# Design review: a minibinder for a Vibrio ChrR cupin-like domain protein

Target, the ChrR cupin-like domain protein: MRDVIFKQNLLNDVNQISWSPMNTDGRLGVNICEIFNDISFGEHGSRLAILNYEPGALVPKHLHTGYEMIFMLDGELFDDYGTYSKGDLVAYQPNSEHSLSTRSGCTFLVLWEKPAISIQGDA

Starting minibinder, 63 residues: MREMTEEEEEEEEEEFERRLRLILLFLYIVIAVVALIEGDEEEVRRARKAAEELLEDFLKRRR

Structure prediction before any mutation:
Amino acid sequence: MRDVIFKQNLLNDVNQISWSPMNTDGRLGVNICEIFNDISFGEHGSRLAILNYEPGALVPKHLHTGYEMIFMLDGELFDDYGTYSKGDLVAYQPNSEHSLSTRSGCTFLVLWEKPAISIQGDA
Amino acid sequence: MREMTEEEEEEEEEEFERRLRLILLFLYIVIAVVALIEGDEEEVRRARKAAEELLEDFLKRRR
Repeated sequence: MRDVIFKQNLLNDVNQISWSPMNTDGRLGVNICEIFNDISFGEHGSRLAILNYEPGALVPKHLHTGYEMIFMLDGELFDDYGTYSKGDLVAYQPNSEHSLSTRSGCTFLVLWEKPAISIQGDA
Repeated sequence: MREMTEEEEEEEEEEFERRLRLILLFLYIVIAVVALIEGDEEEVRRARKAAEELLEDFLKRRR
């Protein structure tokens, strides 16, 4: 059971992953496959997931309340500070902000130490 | 009162340790992916085992 996620991701066949939409807080074109979610800690809860951004996806500006780490598996991801592609490991400090987009789509592993908060106050 | 209780100190240390284990879990998954791409089967097994141990700790939800 625990090996299934690794096999699916290493085959680079995202069509076999069971995606759930994550188009809240102004997100467009975002899908999630959750590995771990510790909701028992509420606003301190951590989350580990695989995200897929469809071509043209957009995530509005949000605040990181804890560390966020991203490992790019496929495609390209743009934020306020750069462009990231397959093999890149990216880390964001608490209290940092960014918005995200992609032109052609991407897939990446993400760790949220704590929940991200929409800057527009809708969190 | 400004002084932390023993209970508050234990909770803060538990949160710090949880953060470290989360970061390690993430990194071991990355290591396993890279090792599998490179064909290093021994490193894949070691990284998966480490990740499984960390994940099991989270599922137990200690304290």

The target site is largely a hydrophobic surface of β-strands, including Phe6, Phe36, Leu48, Met69, Phe71 and Leu109. A short helix carrying Leu11 and Asn12 borders it, as do loops carrying Gln8, Asp38 and Glu113.

All structures and effects reported here come from computational prediction, and none is measured. Each mutant is built on the baseline, the best design so far. The first baseline is the starting two-helix binder, which cannot be placed reliably on the target.

## 1. Positions 48 and 61

In the mutant with arginine 48 to leucine and arginine 61 to lysine, predicted binding is about as strong as in the baseline. Both positions lie on helix 2, and neither new side chain keeps a consistent contact with the target, which fits the lack of effect. Neither edit is kept.

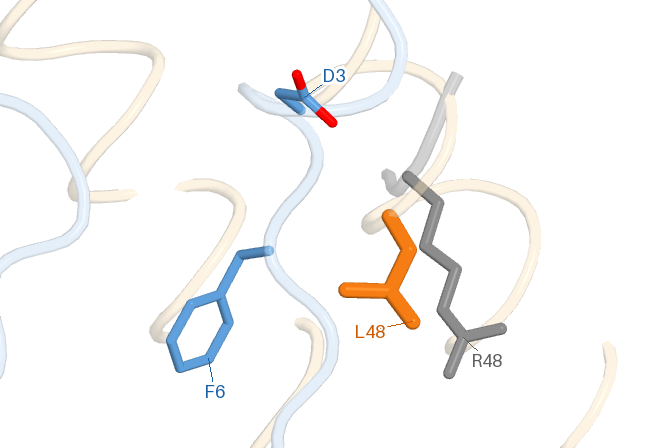
Arginine 48 to leucine, with the old side chain in gray, the new one in orange, and target Asp3 and Phe6 in blue. Each close-up shows one of several predicted models, with close polar atoms joined by dashes; the text follows the consensus of the predictions, so the two can differ.

## 2. Position 33

For binding to the target, valine 33 to isoleucine is predicted to be beneficial. The binder now takes a defined position, with Ile33 on helix 1 resting against target Leu11 and Leu73. Isoleucine keeps valine's branched shape and adds one carbon, and that extra reach plausibly lets it span the two leucines. This mutant becomes the baseline.

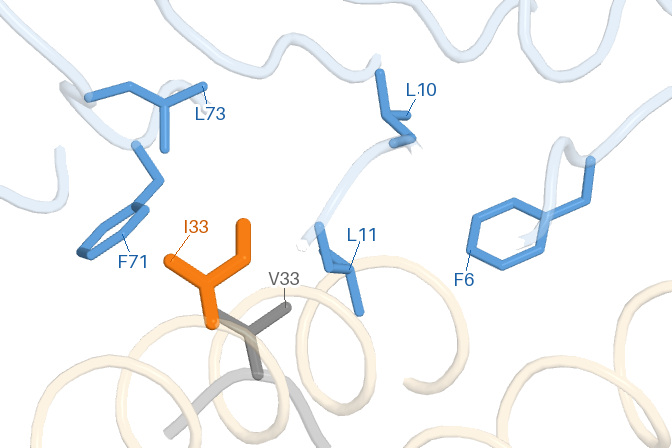
Valine 33 to isoleucine, with target Leu11, Phe71 and Leu73.

## 3. Positions 15, 44 and 58

With glutamate 15 to alanine, valine 44 to threonine and phenylalanine 58 to tyrosine, predicted affinity rises. On helix 2, Tyr58 retains the old ring's contact with target Phe36 and adds packing and a hydrogen bond to target Asp38. Tyrosine suits such a boundary between hydrophobic and charged surface.

Binder Arg62 also takes over the salt bridge to that aspartate from binder Arg18, which loses its hydrogen bond to target Ser46. Ala15 gives up a salt bridge to target Lys114, and Thr44 only grazes target Leu11. Tyr58 is a plausible contributor, but its effect is not isolated. All three edits carry forward.

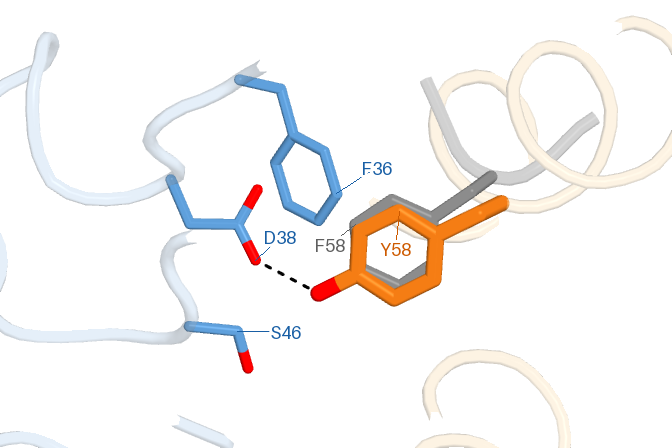
Phenylalanine 58 to tyrosine, with target Phe36, Asp38 and Ser46.

## 4. Positions 26 and 30

Changing phenylalanine 26 to tyrosine and valine 30 to leucine is expected to make binding far poorer, and the binder loses its defined placement. In the baseline, Phe26 on helix 1 sits among hydrophobic target residues including Met69, Phe71, Leu109 and Leu111, while Val30 meets target Phe71. Burying a hydroxyl there may be costly, or the longer leucine may crowd the surface. The baseline stands.

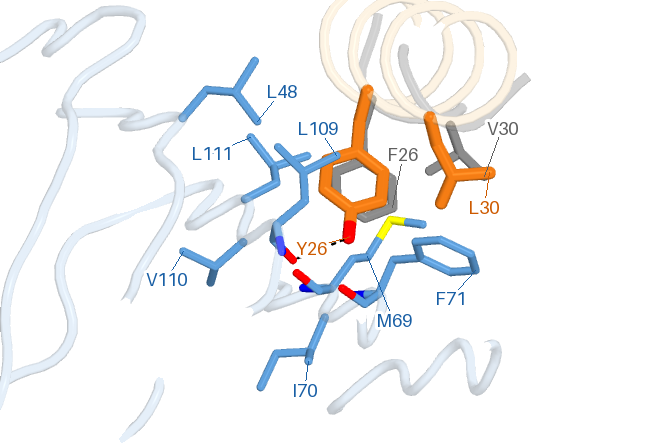
Phenylalanine 26 to tyrosine and valine 30 to leucine, with target Met69, Phe71, Leu109 and Leu111.

## 5. Positions 1, 29 and 55

In the mutant with methionine 1 to histidine, isoleucine 29 to threonine and leucine 55 to valine, modelled binding is stronger than in the baseline. Thr29 stays against target Leu109 and exchanges target Phe6 for Leu48. Val55 reaches both target Phe6 and Phe36, where leucine meets only the latter. Position 1 has no lasting contact in either form.

Elsewhere, binder Phe26 gains target Leu48, binder Leu36 shifts from target Leu11 to Asn12, and binder Arg48 forms a hydrogen bond to that asparagine. The smaller side chains may let the helices settle more closely. All three edits are kept.

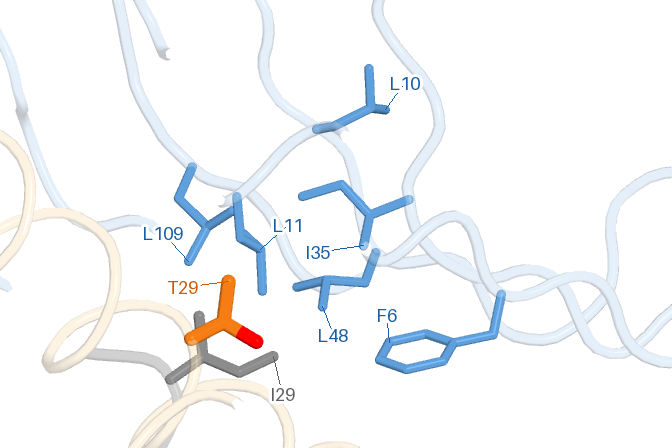
Isoleucine 29 to threonine, with target Phe6, Leu48 and Leu109.

## 6. Positions 23 and 29

Together, isoleucine 23 to valine and threonine 29 to serine are strongly detrimental to predicted binding. Each removes one carbon from helix 1. Val23 still meets target Met69, but Ser29 only brushes target Leu48 and Leu109, against which threonine fits closely. Loss of threonine's methyl group is the more visible explanation, although the valine may contribute. Both edits are dropped.

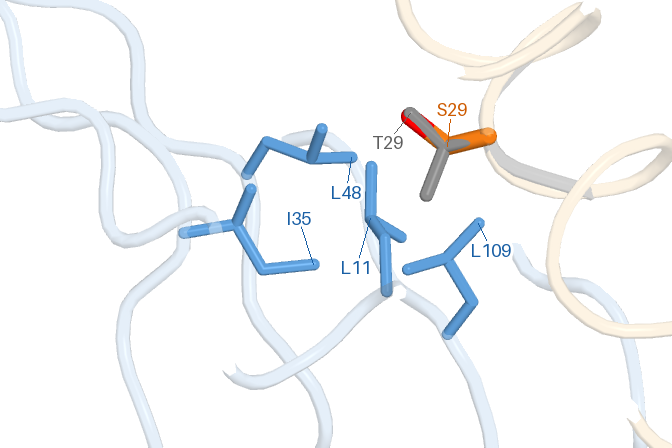
Threonine 29 to serine, with target Leu48 and Leu109.

## 7. Positions 15 and 18

With alanine 15 to glutamine and arginine 18 to methionine, computed affinity rises above the baseline. On helix 1, Gln15 makes a glancing contact with target Glu113 and Lys114 that alanine lacks. Met18 loses arginine's packing against target Phe41 and finds no stable replacement. These contacts do not explain the gain. Both edits enter the baseline.

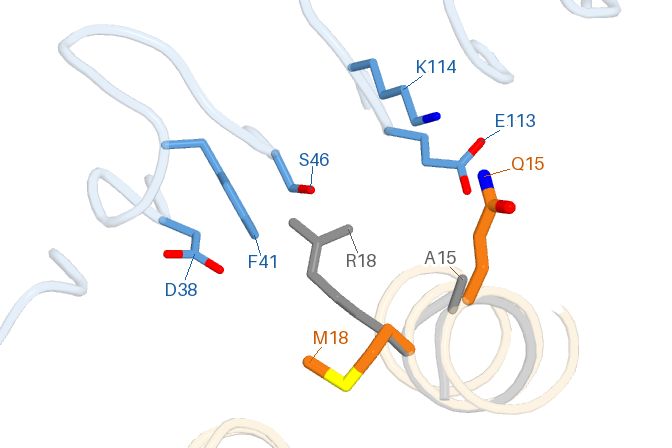
Arginine 18 to methionine and alanine 15 to glutamine, with target Phe41, Glu113 and Lys114.

## 8. Position 22

Changing leucine 22 to phenylalanine is expected to give much poorer binding. Either side chain on helix 1 lies against target Phe36, Ser46 and Leu111, so the partners alone do not account for the loss. Because this edit comes alone, the position is clearly sensitive, perhaps because a broad, rigid ring fits the space less well. Leucine stays.

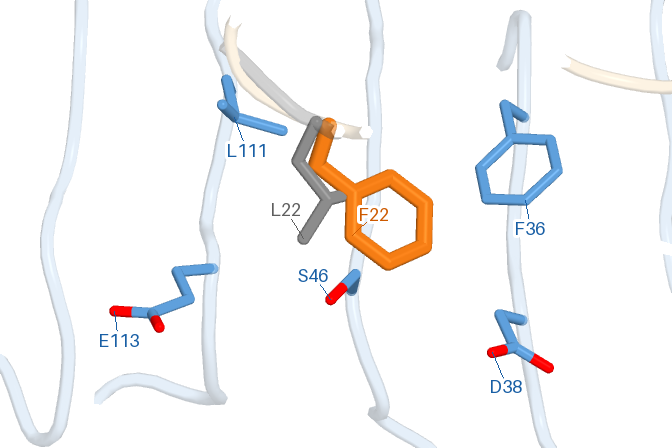
Leucine 22 to phenylalanine, with target Phe36, Ser46 and Leu111.

## 9. Positions 22, 25 and 48

In the mutant with leucine 22 to tyrosine, leucine 25 to tryptophan and arginine 48 to leucine, predicted binding is far weaker, and no reliable complex emerges. Baseline Leu25 nestles among target Phe6, Phe36 and Leu48, so large rings there and at position 22 probably overfill the interface. Leucine also lacks the polar side chain of binder Arg48, a residue that hydrogen-bonds with target Gln8 and Asn12. None of the edits is retained.

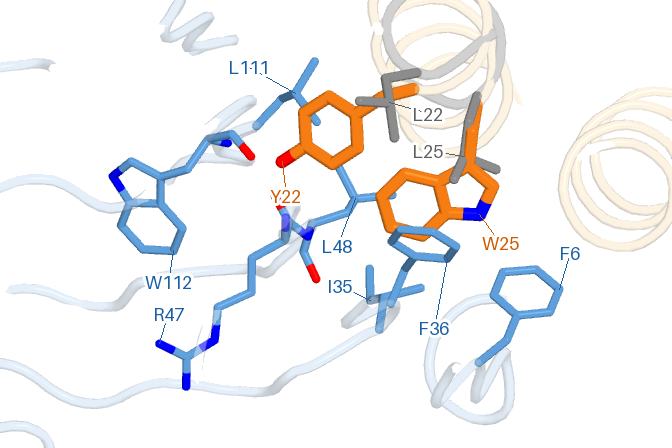
Leucine 22 to tyrosine and leucine 25 to tryptophan, laid onto the baseline pose, with target Phe6, Phe36, Leu48 and Leu111.

## 10. Positions 29, 33 and 62

The combination of threonine 29 to isoleucine, isoleucine 33 to valine and arginine 62 to valine is highly detrimental to modelled binding, leaving the placement uncertain. Val33 reverses the edit that helps in mutant 2. Val62 cannot reproduce arginine's salt bridge to target Asp38 or its hydrogen bond to target Ser40. Ile29 permits a defined complex in earlier baselines, so it seems less likely to be the sole cause. The baseline is unchanged.

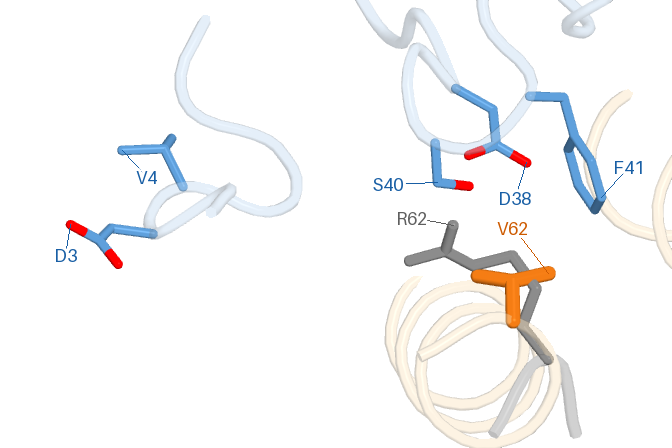
Arginine 62 to valine, with target Asp38, Ser40 and Phe41.

## 11. Positions 29, 36 and 62

With threonine 29 to tryptophan, leucine 36 to threonine and arginine 62 to asparagine, predicted affinity falls sharply. Trp29 lies against target Phe6, Ile35 and Leu48 but leaves Leu109. Thr36 loses leucine's contacts with target Leu11, Asn12 and Asp13. The short, neutral Asn62 meets target Phe41 in place of Asp38 and Ser40, and binder Arg48 loses its hydrogen bond to target Asn12. The disruption is too widespread to assign to one edit, and all three are discarded.

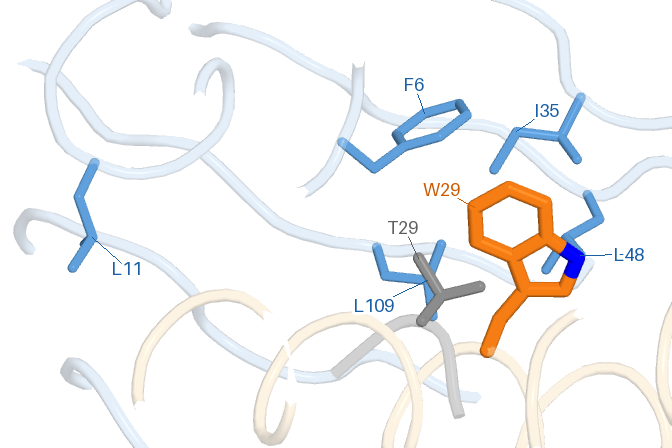
Threonine 29 to tryptophan, with target Phe6, Ile35, Leu48 and Leu109.

## 12. Positions 32, 58 and 62

Changing alanine 32 to isoleucine, tyrosine 58 to methionine and arginine 62 to valine is expected to leave binding far poorer, with no dependable placement. The helix 2 edits remove both the hydrogen bond and the salt bridge to target Asp38, which may leave its charge without a partner. Ile32 also adds bulk where alanine already reaches target Leu11. The edits are set aside.

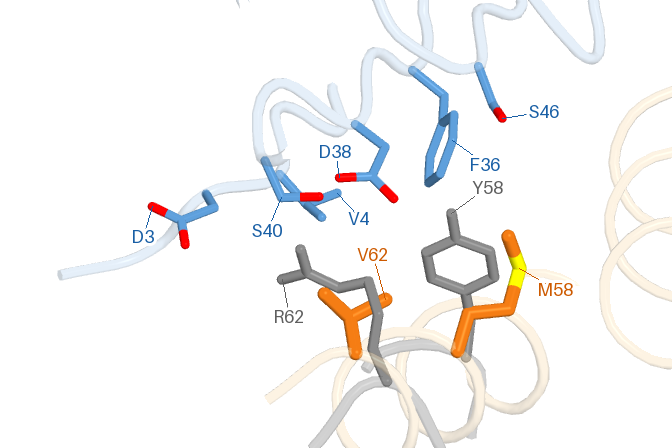
Arginine 62 to valine and tyrosine 58 to methionine, laid onto the baseline pose, with target Phe36, Asp38 and Ser40.

## 13. Positions 15, 36 and 37

In the mutant with glutamine 15 to glutamate, leucine 36 to alanine and isoleucine 37 to glutamate, computed binding roughly matches the baseline. Glu15 forms a salt bridge with target Lys114 but approaches the like charge of target Glu113, effects that may cancel. Ala36 retains only a faint contact with target Leu11, and position 37 trades a marginal contact with target Val14 for one with Lys86. These edges of the interface appear tolerant, but the baseline stays.

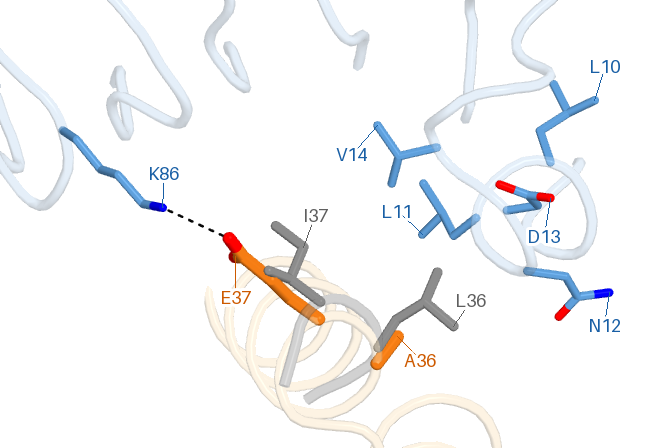
Leucine 36 to alanine and isoleucine 37 to glutamate, with target Leu11, Asn12, Val14 and Lys86.

## 14. Positions 19, 32 and 62

Taken together, arginine 19 to aspartate, alanine 32 to isoleucine and arginine 62 to threonine are predicted to be very detrimental. Asp19 replaces a salt bridge to target Glu113 with a slight contact between acids and no longer reaches target Tyr67. Thr62 meets target Arg2 instead of Asp38 and Ser40. Ile32 keeps target Leu11, but binder Ile23 and Glu52 lose their packing on target Met69 and Gln8, respectively. Lost charge pairing is a plausible cause, as is crowding by Ile32. No edit is kept.

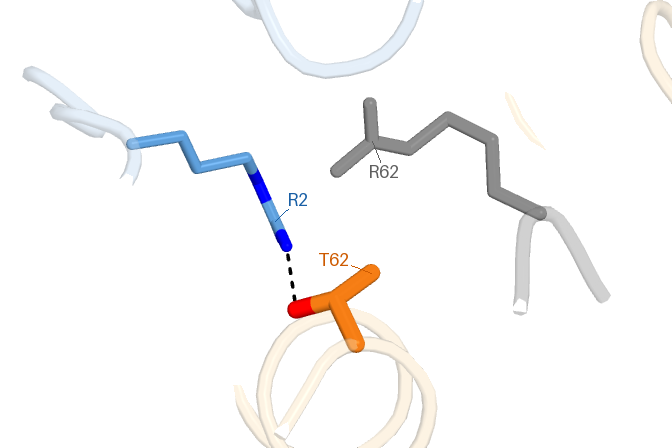
Arginine 62 to threonine, with the baseline binder laid onto the new pose and target Arg2 drawn.

## 15. Positions 19 and 30

With arginine 19 to threonine and valine 30 to alanine, predicted affinity stays about level. Thr19 hydrogen-bonds to target Glu113 in place of the salt bridge, and Ala30 still reaches target Phe71. Binder Arg48 gains a hydrogen bond to the backbone of target Leu11, while binder Glu52 loses packing against target Gln8. A neutral donor therefore seems adequate at position 19, at least in this pairing. The baseline is retained.

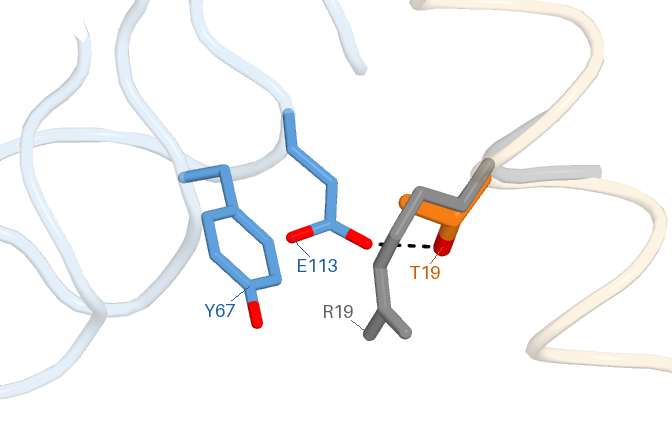
Arginine 19 to threonine, with target Tyr67 and Glu113.

## 16. Positions 33 and 55

Changing isoleucine 33 to valine and valine 55 to glycine is expected to make binding much poorer. Val33 holds target Leu73 but loses Leu11, supporting the idea that isoleucine spans them. Gly55 leaves target Phe6, scarcely reaches Phe36, and may also destabilize helix 2. Binder Glu52 and Leu59 pick up those two rings, but binder Leu22, Phe26 and Leu59 lose target Phe36, Leu48 and Val4, respectively. Neither edit carries forward.

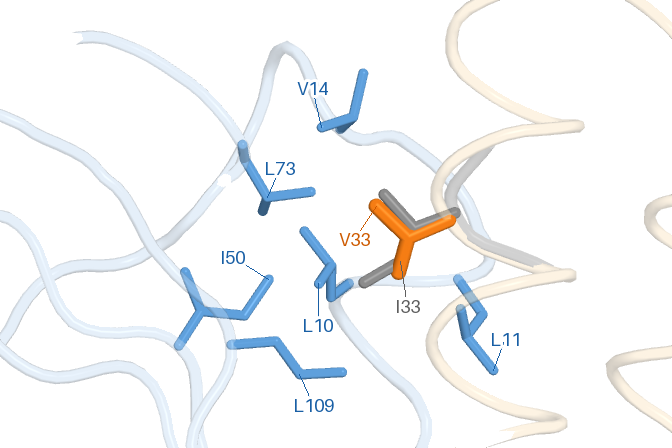
Isoleucine 33 to valine, with target Leu11 and Leu73.

## The resulting design and what the target wants

Mutant 7 is the best design overall, with predicted binding far better than at the start. It accumulates the edits of mutants 2, 3, 5 and 7.

Final sequence: HREMTEEEEEEEEEQFEMRLRLILLFLYTVIAIVALIEGDEEETRRARKAAEELVEDYLKRRR

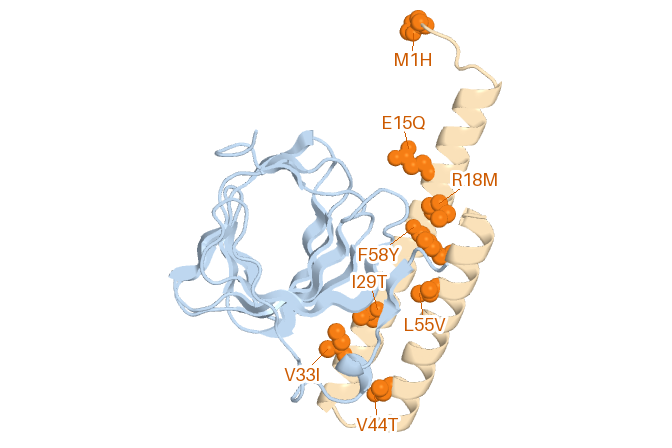
The final complex, with the target in pale blue, the binder in pale orange, and side chains that differ from the start as orange spheres.

The predictions favor a closely sized hydrophobic face against the target's strands. On the binder, that means Phe26 at the center, leucines at 22 and 25, compact branched residues such as Thr29 and Val55, and Ile33 to span target Leu11 and Leu73. Only positions 22 and 33 are tested alone, so the other preferences are inferred from combined edits.

Around that core, the predictions favor polar partners: binder Tyr58 and Arg62 for target Asp38, binder Arg48 for target Gln8 and Asn12, and a positive charge or hydrogen-bond donor at binder position 19 for target Glu113. Binder positions 15, 36 and 37 appear more forgiving, and position 30 accepts alanine.

The binder changes to avoid, by the same predictions, are aromatic rings at 22, tryptophan at 25 or 29, Tyr26 together with Leu30, and trimming the core to Ser29, Val33 or Gly55. Arg62 is also worth preserving, since every mutant that replaces it, always alongside other edits, is predicted to bind far more weakly.